A binder for this site on a nicotinamide-nucleotide amidohydrolase family protein has to reach nonpolar side chains that lie among charged ones. The surface is built from helices and loops, and its mostly acidic groups and exposed backbone need either water or a hydrogen-bonding partner. The binder here is a nanobody, and a script chooses its substitutions. All structures and outcomes come from computational prediction, and none has been tested experimentally.

Target sequence: MAGGSAGNRRADSTAGGEQPHRVHGADDAGQDAGRLARRTGGKTVDVQQVAEILLERDQRVSVAEACTNGLLGYTLGTIPGASRFFPGGVIAYTGGLKESILSVPDELYETAGSVSREMAIAMARGALELTGTDYALSTTGVTGPAAGRSGLPIGTFWIGLAVKGGEDVAIEIRVGGDRDATKHGAVQAAIDLLGNHLTA

Starting nanobody sequence: EVQLVESGGGLVQAGGSLRLSCVASGIISERLYTAWYRQPPGNERDWVATIGYDLIFYADSVKGRFTVSRDNAKNTLYLQMNSLEPEDTATYYCWDKSEKIWGQGTLVTVSS

Structure prediction before any mutation:
């Protein structure tokens, strides 16, 4: 009976918690001056640049997407010759698919929730292990129009990066705009995260 | 075939400590997630803690008191239990998500 009573919900996730990441909503005002704060720590990177670096190093990246619904994979796949560095990924929109396909433990969903640092890391690691790639990116967040069950502001995303043989990382971002703009912003943040890792 | 064997259980006074071990007969270090569960007498099995590649997380009832760790060279998962309370009395099981297998359990009794 695996995980039967693991349903004790705990809201003490480490999202935004122990160290002072200034991941508050200042940049969720993407309409105004606040939109810049969360992105000044890293540069915007063109997906073509990421592809070129991966091809030069003979490395591959996979994806695990929730509410970006395949847009990250589409973006990577637009590059001619993408199959050489991007074998694919998973759209795990529901918690069940996160568990069954990406091996995310159910208790993580019940404790940290689907939009969290821990979930982004678990999704990315699951994709990396499933596909055997050198890197994996994940996106999980709140796109609206309703804030959803998390209570987090619309446009809140956690972006994960799993690194084969290295440390996994995740960042929290706030993306403004409508539902479509929010998804594109999350995808760009994922590309930036990988690109900045590759050029560091 | 992977088998899991727990050990280290016993009788301990409230406030005391124990360290449980879970030894795998196969390679456990390549598993995504391994967990500790416990079953109090007459009750259902409750999740305690999970360790993965870069994630460690705990049930609220044990957070701050229990620590899970893994020694890949020994194929061993540990649960360090500090500040034990009578409510921690249970049979403790380890569980491997990749193989979907349970150990046989080790009994911990915390006396007041």
């Amino acid at each position: 009976m695996a995980g039967g009573s693991a349903g004790n919900r705990r809201a003490d996730s480490t999202a935004g918690g122990e160290q002072p990441h200034r991941v508050h909503g200042a940049d969720d005002a993407g309409q105004d001056a606040g939109r810049l704060a969360r992105r000044t720590g890293g540069k915007t990177v063109d997906v073509q640049q990421v592809a070129e670096i991966l091809l030069e190093r003979d490395q591959r990246v996979s994806v695990a997407e929730a509410c970006t619904n395949g847009l990250l994979g589409y973006t990577l796949g637009t590059i001619p010759g993408a199959s050489r560095f991007f074998p694919g990924g998973v759209i795990a929109y529901t918690g069940g698919l996160k568990e069954s396909i990406l091996s995310v433990p159910d208790e993580l969903y019940e404790t940290a929730g689907s939009v969290s640092r821990e979930m982004a890391i678990a999704m990315a690691r699951g994709a990396l292990e499933l596909t055997g790639t050198d890197y994996a990116l994940s996106t999980t967040g709140v796109t609206g129009p309703a804030a959803g069950r998390s209570g987090l502001p619309i446009g809140t995303f956690w972006i994960g990066l799993a690194v084969k043989g290295g440390e996994d990382v995740a960042i929290e971002i706030r993306v403004g705009g409508d539902r479509d703009a929010t998804k594109h912003g999350a995808v760009q943040a994922a590309i930036d995260l990988l690109g900045n890792h590759l050029t560091a | 075939e992977v088998q899991l064997v727990e050990s280290g259980g016993g009788l301990v006074q409230a406030g005391g400590s124990l360290r449980l071990s879970c030894v795998a007969s196969g390679i456990i270090s390549e598993r995504l997630y391994t967990a500790w569960y416990r079953q109090p007498p007459g009750n259902e099995r409750d999740w305690v803690a999970t360790i993965g590649y870069d994630l460690i997380f705990y049930a609220d009832s044990v957070k701050g008191r229990f620590t899970v760790s893994r020694d890949n060279a020994k194929n061993t998962l540990y649960l360090q239990m500090n500040s034990l309370e009578p409510e921690d009395t249970a049979t403790y099981y380890c569980w491997d998500k990749s193989e979907k297998i349970w150990g046989q359990g080790t009994l911990v009794t915390v006396s007041s």

Residues are numbered sequentially along each chain, not by an antibody scheme. In the starting model, the nanobody's CDR1 rests Leu32 against target Arg125 and Tyr33 against target Pro105. In CDR2, Thr50 hydrogen-bonds to target Glu107, as does framework Trp47. The nanobody's Tyr53 and Asp54 bond to the backbone of target Gly166 and Asp168, respectively, while its Leu55 and Phe57 lie against the helices. From CDR3, Lys97 forms a salt bridge with target Glu99. Each candidate is compared with the parent, meaning the best design up to that point.

The first candidate, L32M/Y33H/K97S, ranks far worse than the starting design. No reliable pose emerges, so its contacts cannot be read. The substitutions alter the CDR1 side chains facing target Arg125 and Pro105 and remove the CDR3 charge that pairs with Glu99, but their effects cannot be separated.

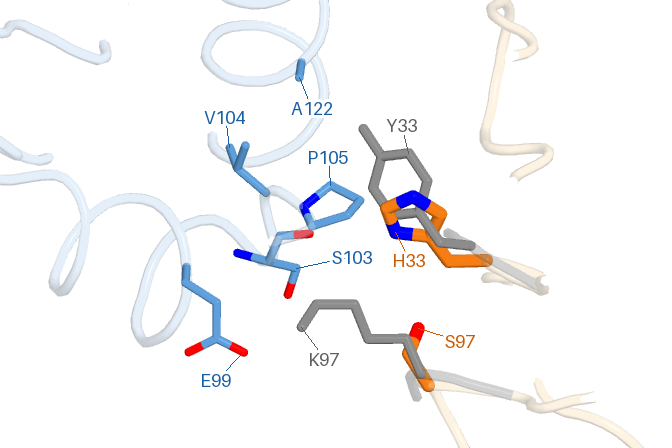
Y33H and K97S laid onto the parent's pose near target Glu99, Ser103 and Pro105, with old side chains gray, new ones orange and target residues blue. Throughout, dashed lines are the polar contacts of just the one model drawn; the text counts only contacts that most of the models share.

With F57S in CDR2, predicted affinity falls sharply. The parent's Phe57 covers target Pro105, Glu107 and Leu108, whereas the serine candidate cannot be placed with confidence. A small polar side chain probably offers too little surface to this largely nonpolar patch.

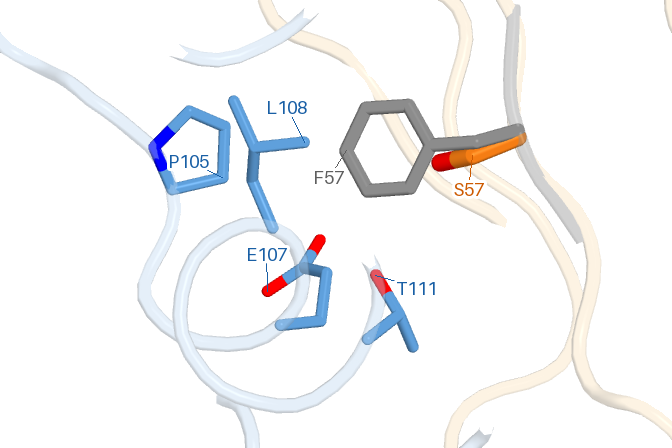
F57S laid onto the parent's pose, with target Pro105, Glu107, Leu108 and Thr111.

T34L in CDR1 ranks better and becomes the parent. Neither threonine nor leucine makes lasting contact with the target here, although the pose shifts. Leucine may change how the neighboring binder residues are supported, but the contacts do not explain the gain.

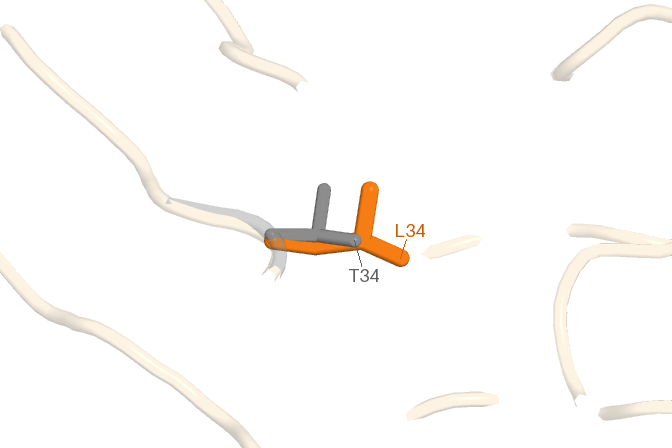
T34L with the old binder laid onto the new pose, where no target residue is near enough to be drawn.

Computed binding goes down with Y33W in CDR1. Tyrosine lies on target Pro105; tryptophan keeps that contact, reaches Ser103 and Ala122, and hydrogen-bonds to the Ser103 backbone. The nanobody also adopts a different pose, so fitting the larger ring into this parent may carry a cost that outweighs the added contacts.

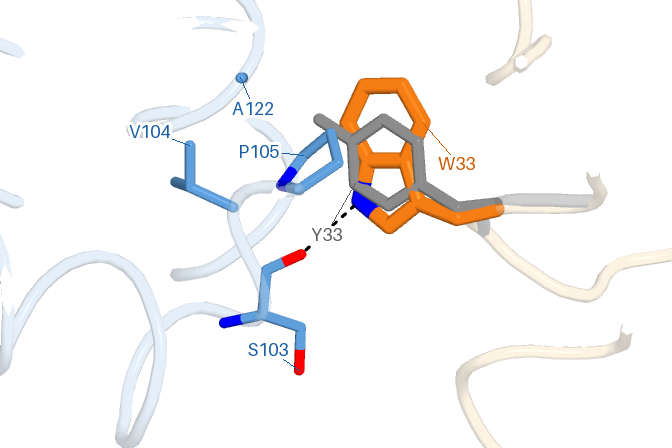
Y33W with the old binder laid onto the new pose, beside target Ser103, Pro105 and Ala122.

F57I leaves predicted affinity essentially unchanged, and the T34L parent stays. Isoleucine retains target Leu108 but gives up Pro105 and Glu107, which the nanobody's Thr50 covers in a shifted pose. Set beside the serine result, this suggests that position 57 needs nonpolar bulk but not necessarily an aromatic ring.

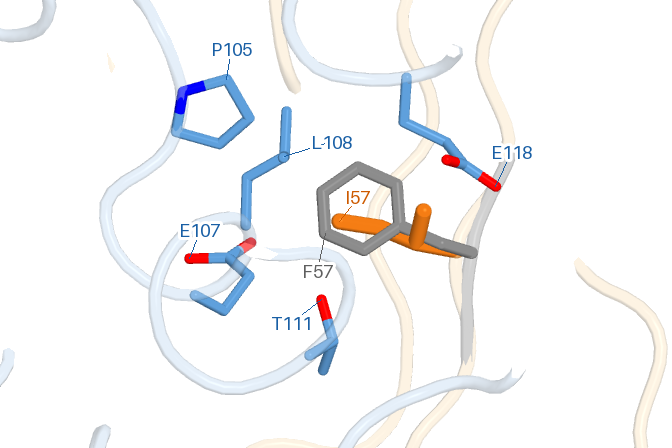
F57I with the old binder laid onto the new pose, among target Pro105, Glu107, Leu108 and Thr111.

The combination E30L/Y33W/F57I ranks better, and all three substitutions are carried forward. The nanobody's Trp33 again bonds to the target's Ser103 backbone and contacts Pro105 and Ala122. In a shifted pose, Ile57 touches target Glu107 as well as Leu108, and Thr50 also leans on Glu107. Position 30 in CDR1 has no stable target contact before or after.

Neither Y33W nor F57I helps alone, so the two may accommodate each other, or removing a negative charge may suit the acidic site. E30L is not tested separately, and the gain belongs to the set.

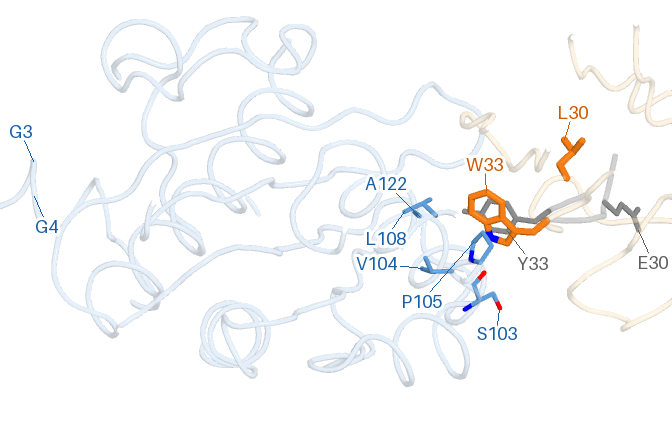
Y33W and E30L, with target Gly3, Gly4, Ser103, Pro105, Leu108 and Ala122.

Predicted affinity rises with K97N in CDR3, giving a new parent. Lysine touches target Glu99, Ser103 and Pro105 and forms a salt bridge with Glu99. Asparagine gives up that bridge, stays against Pro105 and hydrogen-bonds to the Ser103 backbone, while the nanobody's Trp33 now reaches target Leu108. A short neutral amide may fit this loop better than a long, flexible cation. Target Glu99 still has a partner in the new parent, the CDR3 residue Lys100.

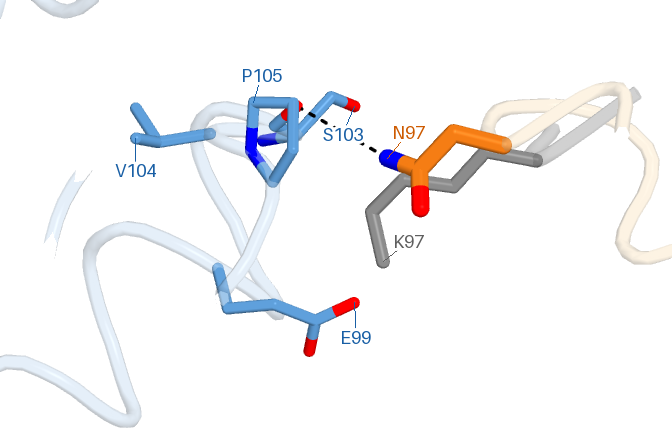
K97N beside target Glu99, Ser103, Val104 and Pro105.

L32I/L55R/N97R ranks far worse. The model finds no dependable pose for it. In the parent, Leu32 meets target Arg125 and Glu129, Leu55 meets Glu118 and Ile121, and Asn97 holds the Ser103 backbone. Arginine might seem suited to an acidic surface, but here it puts long charged groups into places occupied by shorter neutral ones. Which substitution does the damage is unresolved.

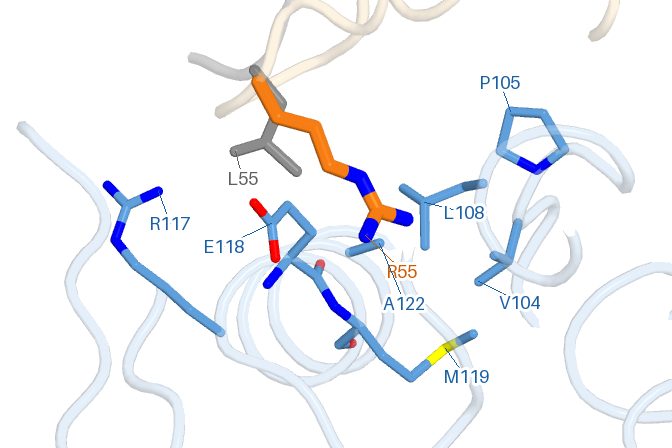
L55R laid onto the parent's pose, near target Leu108, Arg117, Glu118 and Ala122.

Computed binding drops steeply with L32F in CDR1. Phenylalanine keeps target Arg125 but loses Glu129, and the pose shifts. The nanobody's Trp33 and Tyr53 lose their hydrogen bonds to the backbone of target Ser103 and Gly166. New contacts from Trp47 to target Glu107 and from Thr50 to Pro105 do not compensate. The rigid ring appears to fit poorly where leucine sits, displacing the loops on either side.

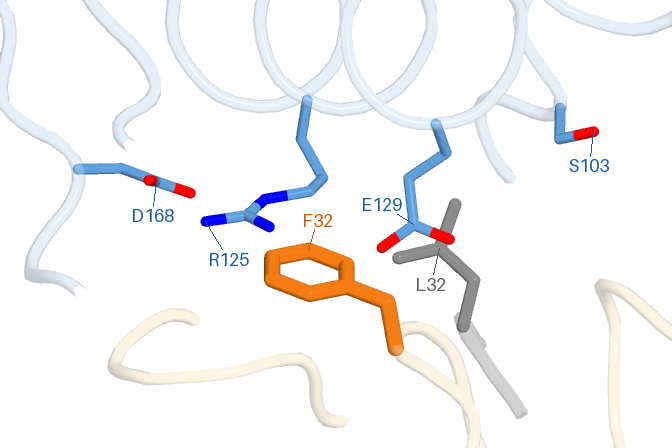
L32F with target Ser103, Arg125, Glu129 and Asp168.

W33Y, which restores the starting residue, ranks worse than the parent. Tyrosine touches target Ser103 and Pro105 but lacks the backbone hydrogen bond and the reach to Leu108 and Ala122. The nanobody's Ile57 also leaves target Glu107 and Leu108. Trp47 gains a bond to target Glu107, Asn97 gains one to the Asp106 backbone, and Thr50 reaches Pro105, without making up the difference. The preference at position 33 thus depends on the surrounding sequence, since tyrosine is favored in the earlier T34L parent.

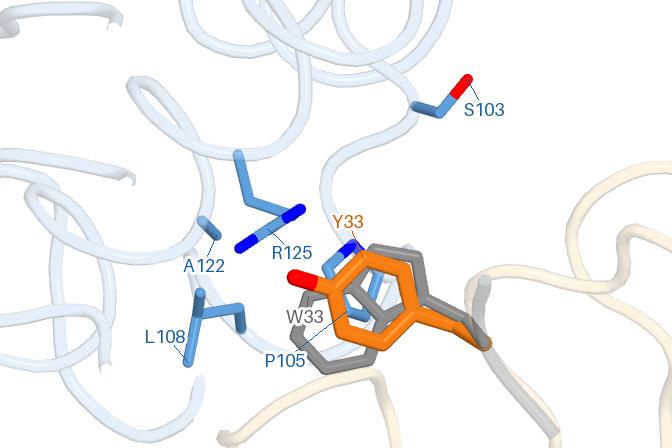
W33Y among target Ser103, Pro105, Leu108, Ala122 and Arg125.

With Y53R/I57P/N97H, spanning CDR2 and CDR3, predicted affinity falls a long way. Arg53 keeps the bond to the target's Gly166 backbone and adds a salt bridge with Asp168, but it brings positive charge close to Arg125. Pro57 retains only target Leu108, and His97 touches Pro105 without bonding to Ser103. As the pose shifts, the nanobody's Thr50 and Asp54 lose their bonds to target Glu107 and Asp168, although its Tyr37 gains one to Glu107. Charge repulsion, a proline-constrained backbone and the lost bonds could each contribute.

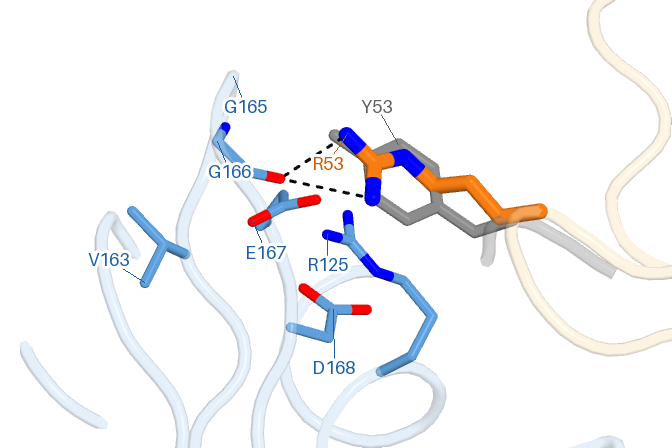
Y53R with target Arg125, Gly166, Glu167 and Asp168.

L30F/L32I/K100T sends computed binding far down. Position 30 remains without steady target contact, and Ile32 meets target Arg125 and Glu129 just as leucine does. Thr100 in CDR3 loses lysine's salt bridge with target Glu99. In the shifted pose, Tyr37 replaces Thr50 as the nanobody's partner for Glu107, and Tyr53 loses its bond to the Gly166 backbone. Loss of the salt bridge is a plausible cause, but so is the altered shape of CDR1.

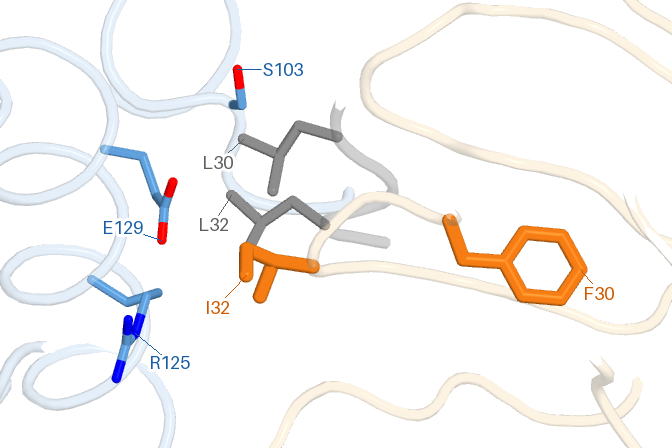
L32I and L30F, with target Ser103, Arg125 and Glu129.

The candidate carrying L32G ranks worse. Glycine has no side chain to lay against target Arg125 and Glu129, and as the pose shifts, the nanobody's Tyr53 separates from Gly166 and Asp168. Both removing and enlarging Leu32 therefore disturb Tyr53, which suggests that a medium-sized side chain helps seat CDR2. Removal is the less costly of the two.

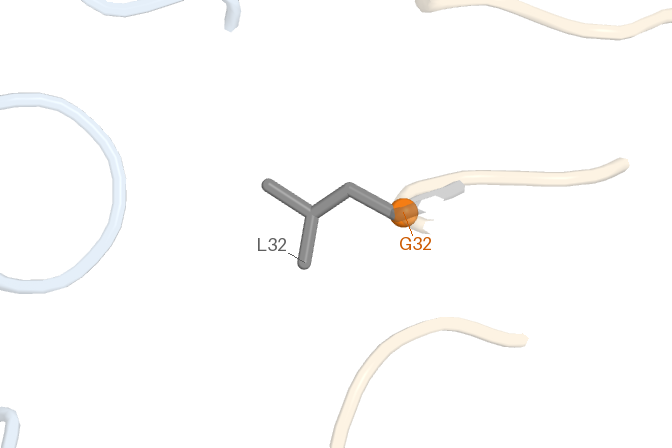
L32G with the old binder laid onto the new pose, where no target residue lies close enough to be drawn.

Predicted affinity falls with L30I/Y53K/I57L. Ile30 stays clear of the target, and Leu57 keeps target Leu108 but not Glu107. Lys53 preserves the bond to the Gly166 backbone, yet loses tyrosine's packing against Gly166 and Asp168 and places its charge near Arg125. Both cations tried at position 53 meet this like charge, though each comes with other substitutions that may share the blame.

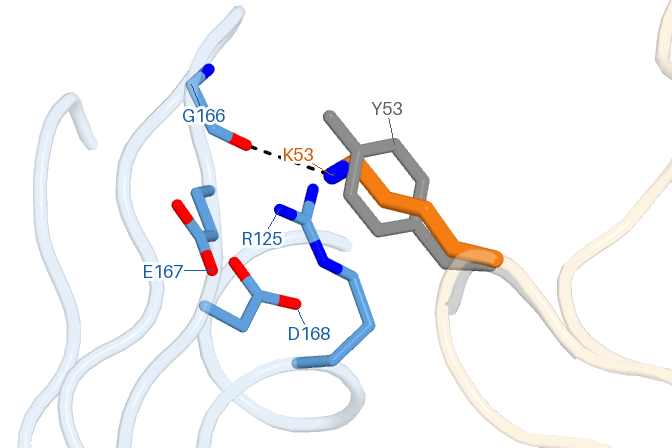
Y53K with the old binder laid onto the new pose, beside target Arg125, Gly166 and Asp168.

D54G in CDR2 ranks far below the parent. The nanobody's Asp54 sits near the like-charged target Asp168, but it also hydrogen-bonds to that residue's backbone. Glycine removes both the repulsion and the bond. The pose shifts, taking Leu32 off target Arg125 and Thr50 off Glu107. The bond, or the loop shape that aspartate supports, is apparently worth more than relief of the repulsion.

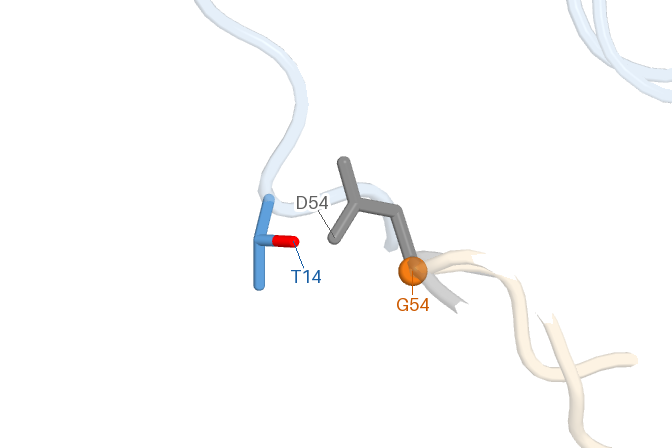
D54G with the old binder laid onto the new pose, with target Thr14 drawn.

For W33F, computed binding goes down steeply. Phenylalanine still contacts target Pro105 and Ala122 but loses Leu108 and the bond to the Ser103 backbone. The nanobody's Leu55 also leaves target Ile121, while Trp47 gains a bond to Glu107. In this parent both smaller rings fall short, suggesting that the indole's breadth and its NH donor are useful. The contacts do not clearly explain why phenylalanine fares worse than tyrosine.

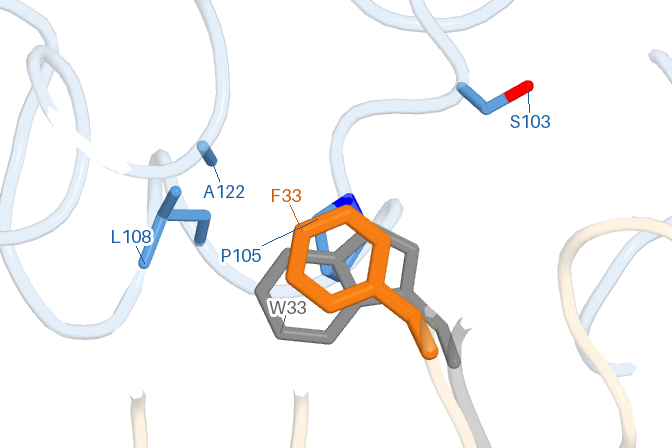
W33F among target Ser103, Pro105, Leu108 and Ala122.

D54G/I57F/N97Y ranks far worse. Gly54 again makes no lasting target contact, and Phe57 lies on target Leu108 and Glu118 in place of Glu107 and Leu108. Tyr97 stays on Pro105 and trades the Ser103 backbone bond for one to Glu107, which the nanobody's Tyr37 also engages. The shifted pose repeats the Leu32 and Thr50 losses seen with D54G alone. That substitution could account for the result, and the two aromatic residues do not rescue it.

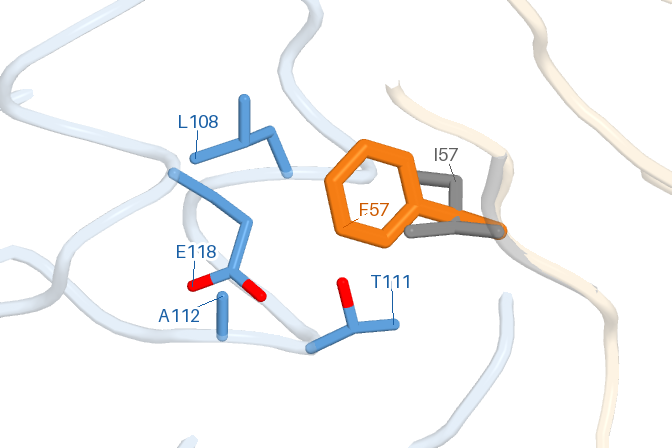
I57F with the old binder laid onto the new pose, near target Leu108, Thr111 and Glu118.

The best design overall is the parent established by K97N, which carries E30L/Y33W/T34L/F57I/K97N. It ranks far better than the starting nanobody, and its interface is predicted with moderate confidence.

Final nanobody sequence: EVQLVESGGGLVQAGGSLRLSCVASGIISLRLWLAWYRQPPGNERDWVATIGYDLIIYADSVKGRFTVSRDNAKNTLYLQMNSLEPEDTATYYCWDNSEKIWGQGTLVTVSS

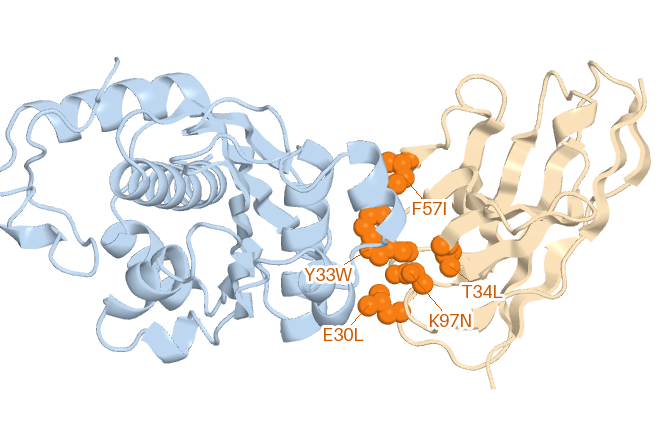
The final complex, with the target pale blue, the binder pale orange and side chains that differ from the start shown as orange spheres.

For this target, the predictions favor nonpolar packing flanked by hydrogen bonds to exposed loop backbone. In the final sequence context, the nanobody's Trp33 spans target Pro105, Leu108 and Ala122 and bonds to the Ser103 backbone, which the small amide of Asn97 also engages. Position 57 needs a hydrophobic side chain against target Leu108, and position 32 prefers leucine against Arg125 and Glu129. Asp54 is worth keeping at the target's Asp168 backbone despite the like charge. Leu34 helps without steady target contact, while the separate value of Leu30 is unknown.

The remaining contacts are not tested individually. The nanobody's Trp47 and Thr50 meet target Glu107, its Tyr53 lies across Arg125, Gly166 and Asp168, its Leu55 covers Glu118 and Ile121, and its Lys100 pairs with Glu99. The predictions argue against serine at binder position 57, glycine at 32 or 54, phenylalanine at 32, and smaller rings at 33 once the other substitutions are in place. Less certainly, they discourage adding cations at 53, 55 or 97 simply because the target surface is acidic.